The surface we are covering today belongs to the chi subunit of DNA polymerase III from Gammaproteobacteria. It takes in an acidic helical face, a short strand, and loops rich in proline and glycine. Our binder is an antibody Fv.

Here is the target: MNQGCFYLLPDHAGPDAPEQLACRLATDAYRQGLGVFIHTRDQAQAEALDELLWQQSPDSFVAHNLQGEGPRQGAPVVIGWQAPHQGRPLLINLAPQAPAFARRFNRLLDFVPPDEAGKQLARERFKAYRQAGVELTTAPAPSQTEDA

Here is the starting design: VH: EVQLQESGPSLVKPSQTLSLTCSVTGDSVTRIRWSWIRKFPGNKLEYMGYISLSGKAYYHPSLKSRISITRDTSKNQHYLQLSSVTTEDTATYYCANYYLDYWGEGTLVTVSA VL: DIVLTQSPATLSVTPGDSVSLSCRASQSIGKGIHWYQQKSHESPRLLIKYANMLESGIPSRFSGSGSGTDFTLSINSVETEDFGMYFCQQQMHRLMTFGGGTKLEIK

Backbone model:
Amino acid sequence: MNQGCFYLLPDHAGPDAPEQLACRLATDAYRQGLGVFIHTRDQAQAEALDELLWQQSPDSFVAHNLQGEGPRQGAPVVIGWQAPHQGRPLLINLAPQAPAFARRFNRLLDFVPPDEAGKQLARERFKAYRQAGVELTTAPAPSQTEDA
Amino acid sequence: EVQLQESGPSLVKPSQTLSLTCSVTGDSVTRIRWSWIRKFPGNKLEYMGYISLSGKAYYHPSLKSRISITRDTSKNQHYLQLSSVTTEDTATYYCANYYLDYWGEGTLVTVSA
Amino acid sequence: DIVLTQSPATLSVTPGDSVSLSCRASQSIGKGIHWYQQKSHESPRLLIKYANMLESGIPSRFSGSGSGTDFTLSINSVETEDFGMYFCQQQMHRLMTFGGGTKLEIK
Repeated sequence: MNQGCFYLLPDHAGPDAPEQLACRLATDAYRQGLGVFIHTRDQAQAEALDELLWQQSPDSFVAHNLQGEGPRQGAPVVIGWQAPHQGRPLLINLAPQAPAFARRFNRLLDFVPPDEAGKQLARERFKAYRQAGVELTTAPAPSQTEDA
Repeated sequence: EVQLQESGPSLVKPSQTLSLTCSVTGDSVTRIRWSWIRKFPGNKLEYMGYISLSGKAYYHPSLKSRISITRDTSKNQHYLQLSSVTTEDTATYYCANYYLDYWGEGTLVTVSA
Repeated sequence: DIVLTQSPATLSVTPGDSVSLSCRASQSIGKGIHWYQQKSHESPRLLIKYANMLESGIPSRFSGSGSGTDFTLSINSVETEDFGMYFCQQQMHRLMTFGGGTKLEIK
């Protein structure tokens, strides 16, 4: 059974909150030994996530590469804006549309931003995932200022 | 199958600009990030910098005032320029992908009067 | 500014010996270390990525271990084709650095 969770971002969340939370979730999954695909809307967002992962403290190292780069077996965390060739257990979606390949993943994570336009897009993604047979829950996003 | 080939002069005079070309076959120069690395006499490797997917370049701080990495998408090539060279820049120069898992054959550049 | 210190500088062994090569980082880099082999007149060849992930096509006698600041490349039963230079390389930051290398030579 494919399962998914939408994290509800707080009303005061900044415009980069989904990206910052995605990096934390990927770091947590990496530490648990889970492979991750982070799906981005475009190349620019993928490069921004690559930069955010590098800027983390040394104790938060995450082995990662951009989709299509790196060795044949790849890194445990891959960031890309196109359908992946290789499967991984966890999808983290940052794109505005539900990816057609979401059913290929055992679990997926998605986000509900605080603005109304973003909430509308998230409702459309939620509907698309449910129509694809994904079992969905929602949860409040953990506080970014209280994460230490 | 991706292949990388460095080309350029094997001898450069001090104070001139070293210019090298990396020709990419089997892939697009815009699909991934590309790096330049050099190996000095005595087997010391130095990472010089890379060009990103958008075409922005990032350089090792020790070279930042002298180095330029660029690309030409129509020729499927990327380039290294190193200005104001000295004999200490004598090295074998390699191009590679960003993650350094495949490399060109390398080209020896000697800086001598 | 991450400095990688490799030791020993030279290691003389007989084929069949098992060896360990050391790489120490000046600060913690997690598992952000890669290992390369370079033989005379050849380009560097990736052996191990992210401390312990063996690259496709590399013989299983090669392995890597470590996390944080201390890393080891191990070769179980050295073969004649294994002699050459070995480099560690860090990828904790976008601008990488290399260790000074260990020369593995026949005794």

The structures and binding changes you will hear about all come from computational prediction, with nothing measured at the bench. Binder residues carry H: or L: for heavy or light chain, and target residues have no prefix. Numbering runs sequentially along each chain, without an antibody numbering scheme.

At the outset, the heavy chain lies against the helix at Q43 and E47 and against the stretch from N65 to G70. The light chain covers W54, the loop containing P58 and F61, and the area around P71. Each mutant is made from the best design so far, our working design, and compared with it.

We begin with L:G30K, in CDR-L1, where the glycine only grazes P58 and F61. Predicted binding is weaker. No reliable bound arrangement emerges, so we have no new contacts to inspect. Perhaps a flexible, charged chain sits poorly beside proline and phenylalanine, even with the acidic D59 nearby.

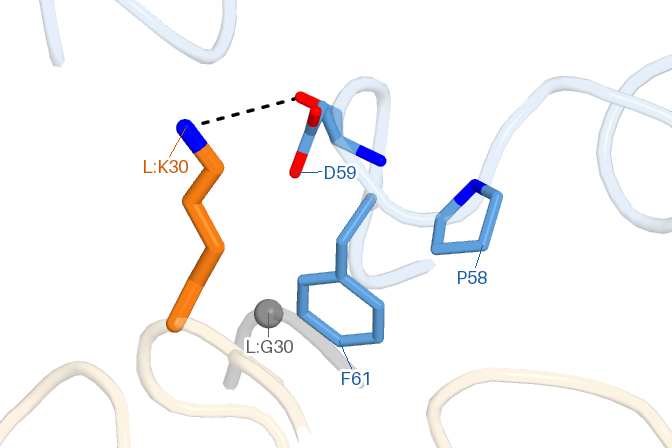
L:G30K near P58, D59 and F61, with the old side chain in gray, the new one in orange and target residues in blue. In every panel, a dashed line is a polar contact in that particular model; the description keeps to bonds found in a majority of the models.

Now take H:R31K, in CDR-H1. The arginine donates a hydrogen bond to the backbone of G68. This mutant underperforms in silico, and its placement on the target is uncertain. Lysine keeps the charge, so the loss may reflect arginine's longer reach and its planar array of hydrogen bond donors.

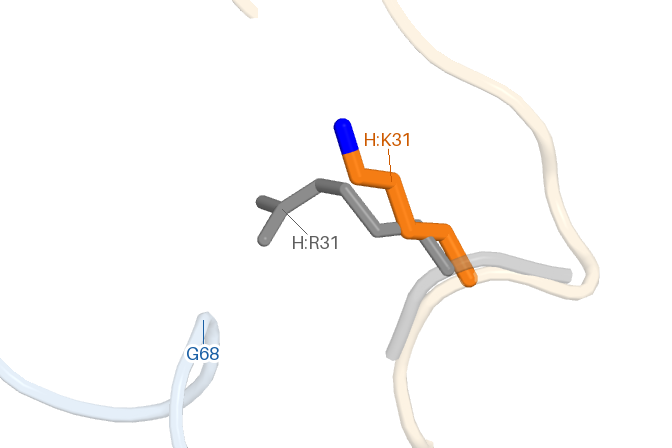
H:R31K beside target residue G68.

Back in CDR-L1, L:G32I replaces a glycine that just brushes F61. The result is a poorer predicted binder, again without a dependable model of the complex. A branched side chain might crowd this spot or disturb the loop, but we have no contacts to test that against.

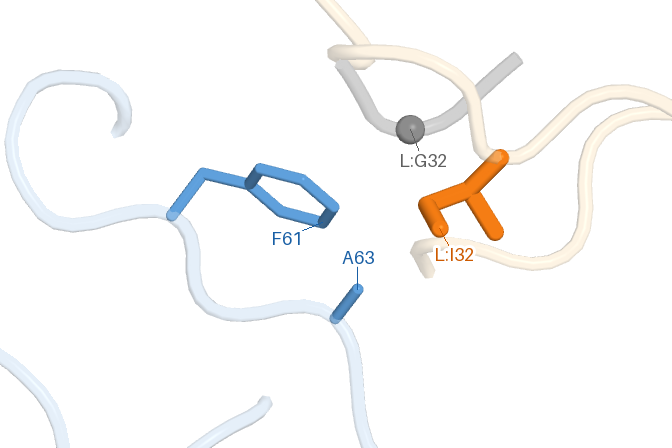
L:G32I with target residues F61 and A63.

Next, H:Y99M and L:M92R come together. The CDR-H3 tyrosine rests on N65, E69 and G70 and hydrogen bonds to the L66 backbone, while the CDR-L3 methionine lies against P58 and F61. The pair outperforms the starting design in silico and becomes our working design.

H:M99 retains the packing but loses the hydrogen bond, and H:D101 slips off G70. L:R92 still lies against P58 and F61, and now also hydrogen bonds to the backbone of W54, Q56 and S57. Carbonyls at the end of a helix are natural partners for arginine, which could explain the gain, though we cannot divide the credit between the mutations.

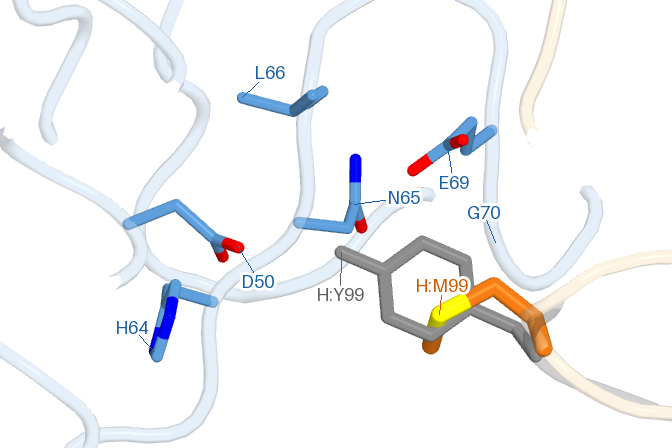
H:Y99M among target residues D50, H64, N65, L66, E69 and G70.

In CDR-H1, consider H:R33K. This arginine forms salt bridges with D50 and E69, leans on L66, and hydrogen bonds to E69 through its backbone. The mutation is expected to reduce affinity, and the model no longer settles on a convincing complex. Arginine's broad guanidinium group can span neighbouring carboxylates, which lysine's single amino group probably does less well.

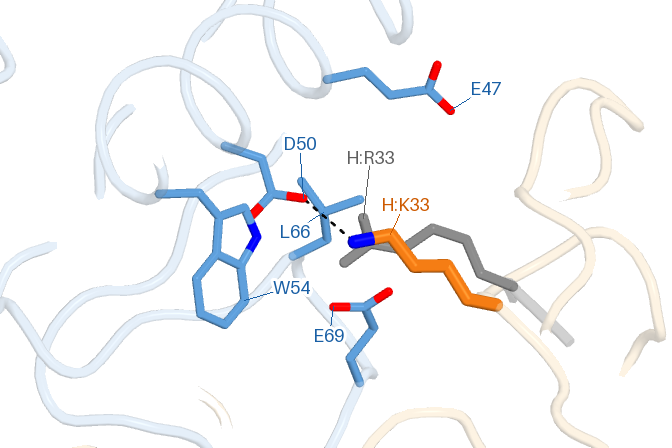
H:R33K with target residues E47, D50, W54, L66 and E69.

With L:G30I we return to the glycine at the edge of F61. Predicted binding is essentially unchanged, so the glycine stays. Isoleucine does reach D59 and F61, and L:K49 picks up a hydrogen bond to the G74 backbone. There is evidently room for a side chain here, but these added contacts bring no clear benefit.

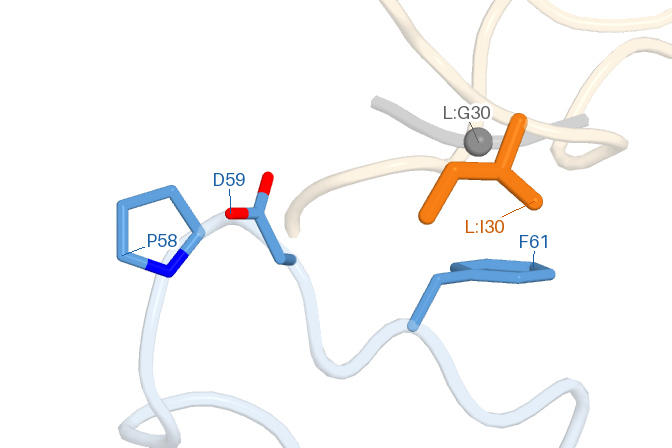
L:G30I next to P58, D59 and F61.

Moving to CDR-L2, L:Y50W changes a tyrosine that sits against F61 and A63. This is a better predicted binder, and we carry it forward. Tryptophan keeps those partners and extends to W54 and A75. Its larger ring system likely covers this hydrophobic patch more fully.

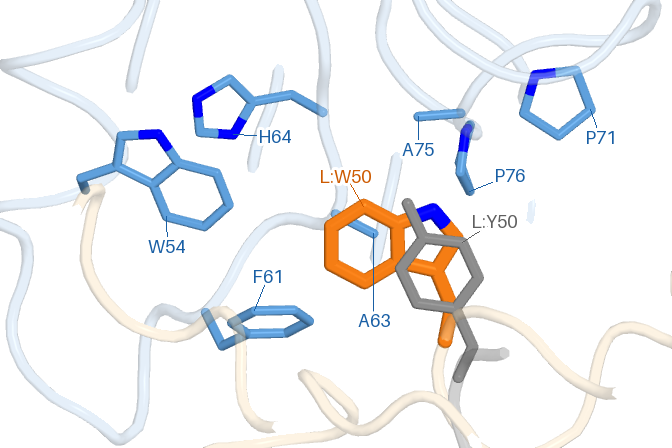
L:Y50W among W54, F61, A63, H64, P71, A75 and P76.

The following mutant combines L:W50Y with L:R92K. Beforehand, the tryptophan touches W54, F61, A63 and A75, and the arginine bonds to the backbone of W54, Q56 and S57. Predicted binding is much weaker.

Tyrosine loses W54, although it hydrogen bonds to the H64 backbone. Lysine lies against P58 and F61 without arginine's hydrogen bonds, and H:L53 gains a backbone hydrogen bond to Q43. We already saw tryptophan preferred at L:50, so reverting probably costs something. The lysine may add to that, but it is not tested alone.

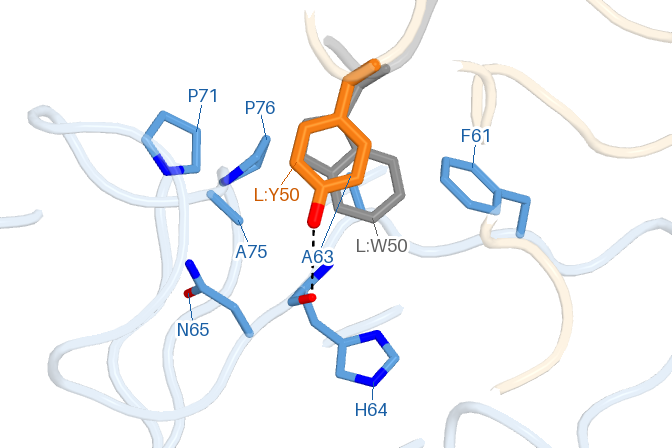
L:W50Y with target residues F61, A63, H64, N65, P71, A75 and P76.

Now we pair L:K49S with L:W50L. The framework lysine rests on P71, and the tryptophan again spans W54, F61, A63 and A75. This mutant underperforms in silico by a wide margin. Serine scarcely reaches P71, and leucine touches A63 and P76 while giving up both aromatic partners. L:R94 gains contact with W54, but shrinking adjacent side chains plausibly leaves too much surface uncovered. Either mutation could account for most of the loss.

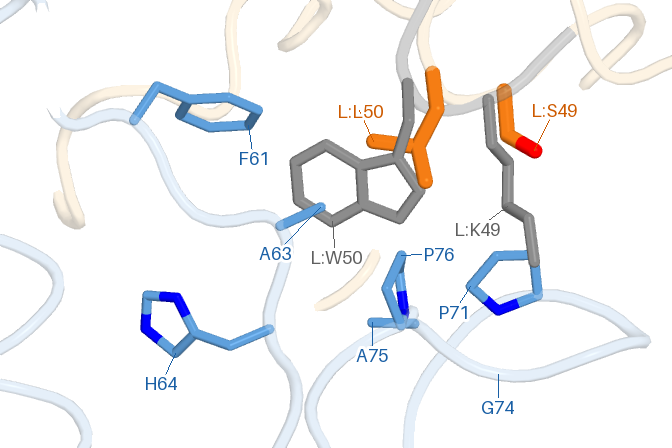
L:W50L and L:K49S near F61, A63, H64, P71, G74, A75 and P76.

H:D101K and L:I29Q also arrive together. The CDR-H3 aspartate is back against G70 in the working design, and the CDR-L1 isoleucine has only a glancing contact with F61. The combination is expected to reduce affinity.

Lysine finds no lasting partner on the target, and glutamine remains marginal. Elsewhere, H:M99 loses G70, L:W50 loses W54, and L:E55 loses P71. Such scattered losses suggest that the binder's loops shift, whether from the charge reversal, the polar replacement of isoleucine, or both.

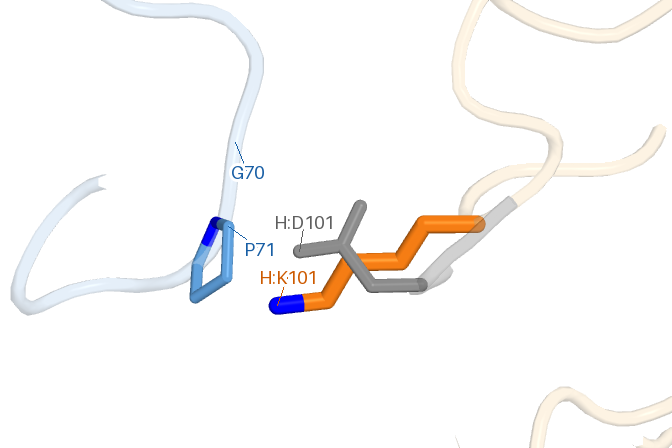
H:D101K beside G70 and P71.

L:G30W takes us again to the glycine skimming F61. Predicted binding is stronger, and this becomes the working design. Tryptophan lies along D59, S60 and F61. Around it, L:R92 trades its bonds to W54 and Q56 for one to the S60 backbone, while L:R94 contacts W54 and L:W50 lets go of it. Given lysine's loss and isoleucine's neutral result, the useful feature may be a broad, flat ring that can lie along the loop.

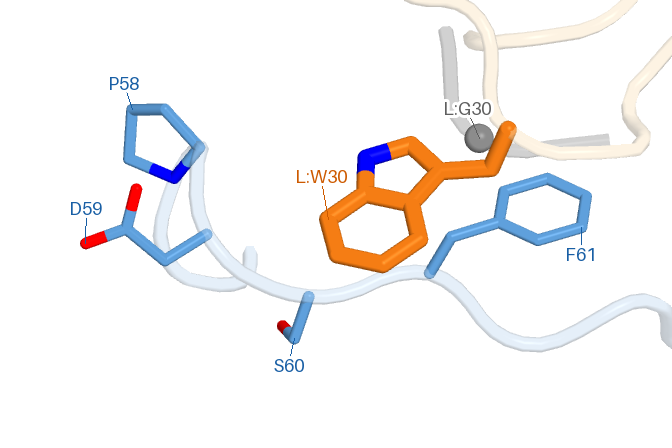
L:G30W against P58, D59, S60 and F61.

In CDR-L2, L:S56V alters a serine with no persistent target contact. The mutant performs about equally in silico, and we keep serine. Valine does touch R72, but a small contact with a flexible side chain at the rim is probably worth little.

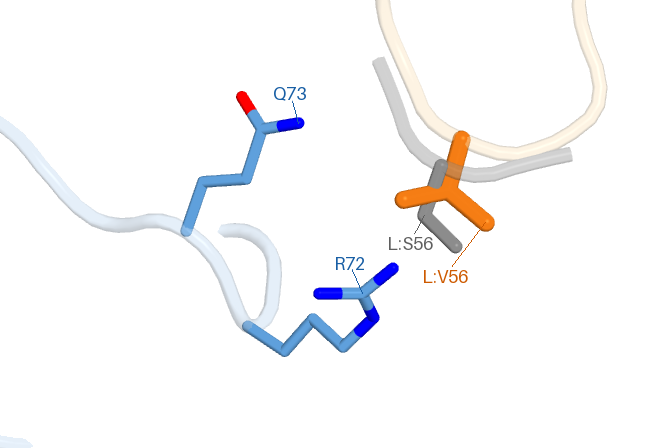
L:S56V near R72 and Q73.

Then there is L:K31M, in CDR-L1, where lysine lightly touches the target's Y30 and F61. Expected affinity hardly moves, and lysine stays. Methionine settles against F61, but that ring already has L:W30 and L:W50 against it, so there may be little left to gain.

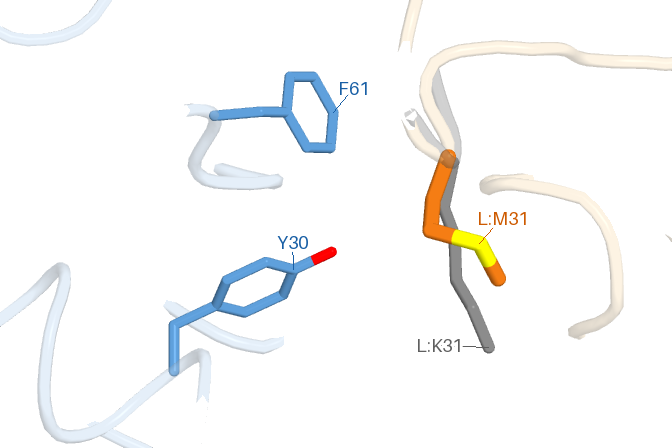
L:K31M with the target's Y30 and F61.

L:E55V changes a CDR-L2 glutamate that rests on P71. This mutation is expected to enhance affinity, and we keep it. Valine maintains the contact, and the framework residue L:L46 now joins it on P71. A proline ring offers no partner for a negative charge, so a compact hydrophobic group likely makes a better neighbour.

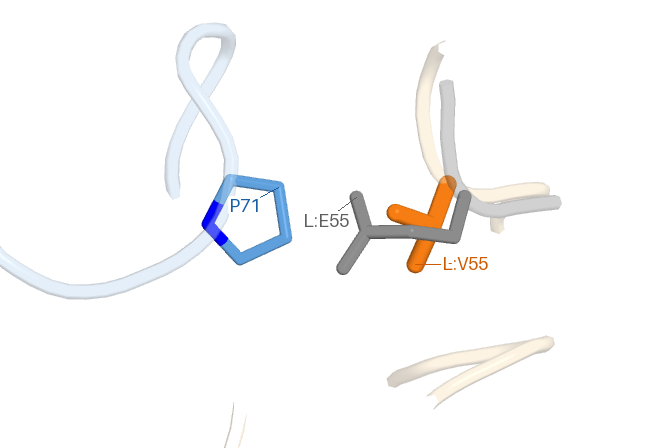
L:E55V beside target residue P71.

That gives us our best design, carrying H:Y99M, L:G30W, L:Y50W, L:E55V and L:M92R. Its predicted binding is far stronger than at the start, and its interface is modelled with confidence.

Here is its sequence: VH: EVQLQESGPSLVKPSQTLSLTCSVTGDSVTRIRWSWIRKFPGNKLEYMGYISLSGKAYYHPSLKSRISITRDTSKNQHYLQLSSVTTEDTATYYCANYMLDYWGEGTLVTVSA VL: DIVLTQSPATLSVTPGDSVSLSCRASQSIWKGIHWYQQKSHESPRLLIKWANMLVSGIPSRFSGSGSGTDFTLSINSVETEDFGMYFCQQQRHRLMTFGGGTKLEIK

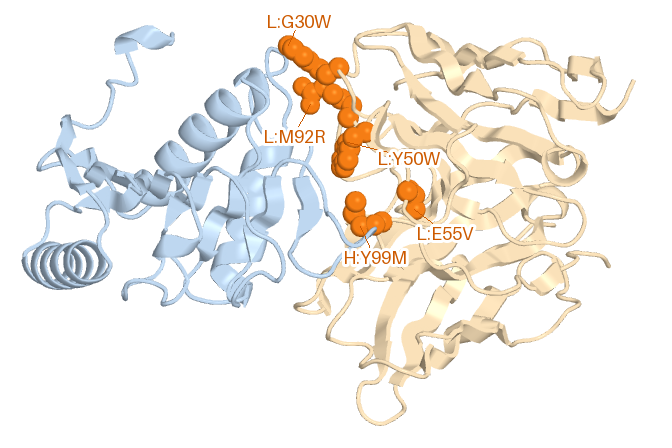
The whole final complex, with the target in pale blue, the binder in pale orange, and side chains that differ from the start as orange spheres.

So what does this target want? On the acidic side, the predictions favor arginine at H:33, bridging D50 and E69. The final model also pairs L:R94 with E51 and places H:L53 against Q43, E47 and L66, though neither position was varied. H:M99 covers N65, E69 and G70, and L:R92 bonds to the backbone of P58 and S60, their benefit being seen only jointly.

Around F61, the predictions favor large aromatics, with tryptophan at L:30 along the loop and at L:50 over A63 and A75. At P71 they favor nonpolar packing, with valine at L:55 alongside L:L46 and L:K49.

They argue against lysine in place of arginine at H:31 or H:33, lysine at L:30, and isoleucine at L:32. From the paired mutants, they also caution against shrinking L:49 and L:50, putting lysine at L:92 or H:101, or making L:29 polar. Extra hydrophobic contacts at L:31 and L:56 offer no predicted advantage.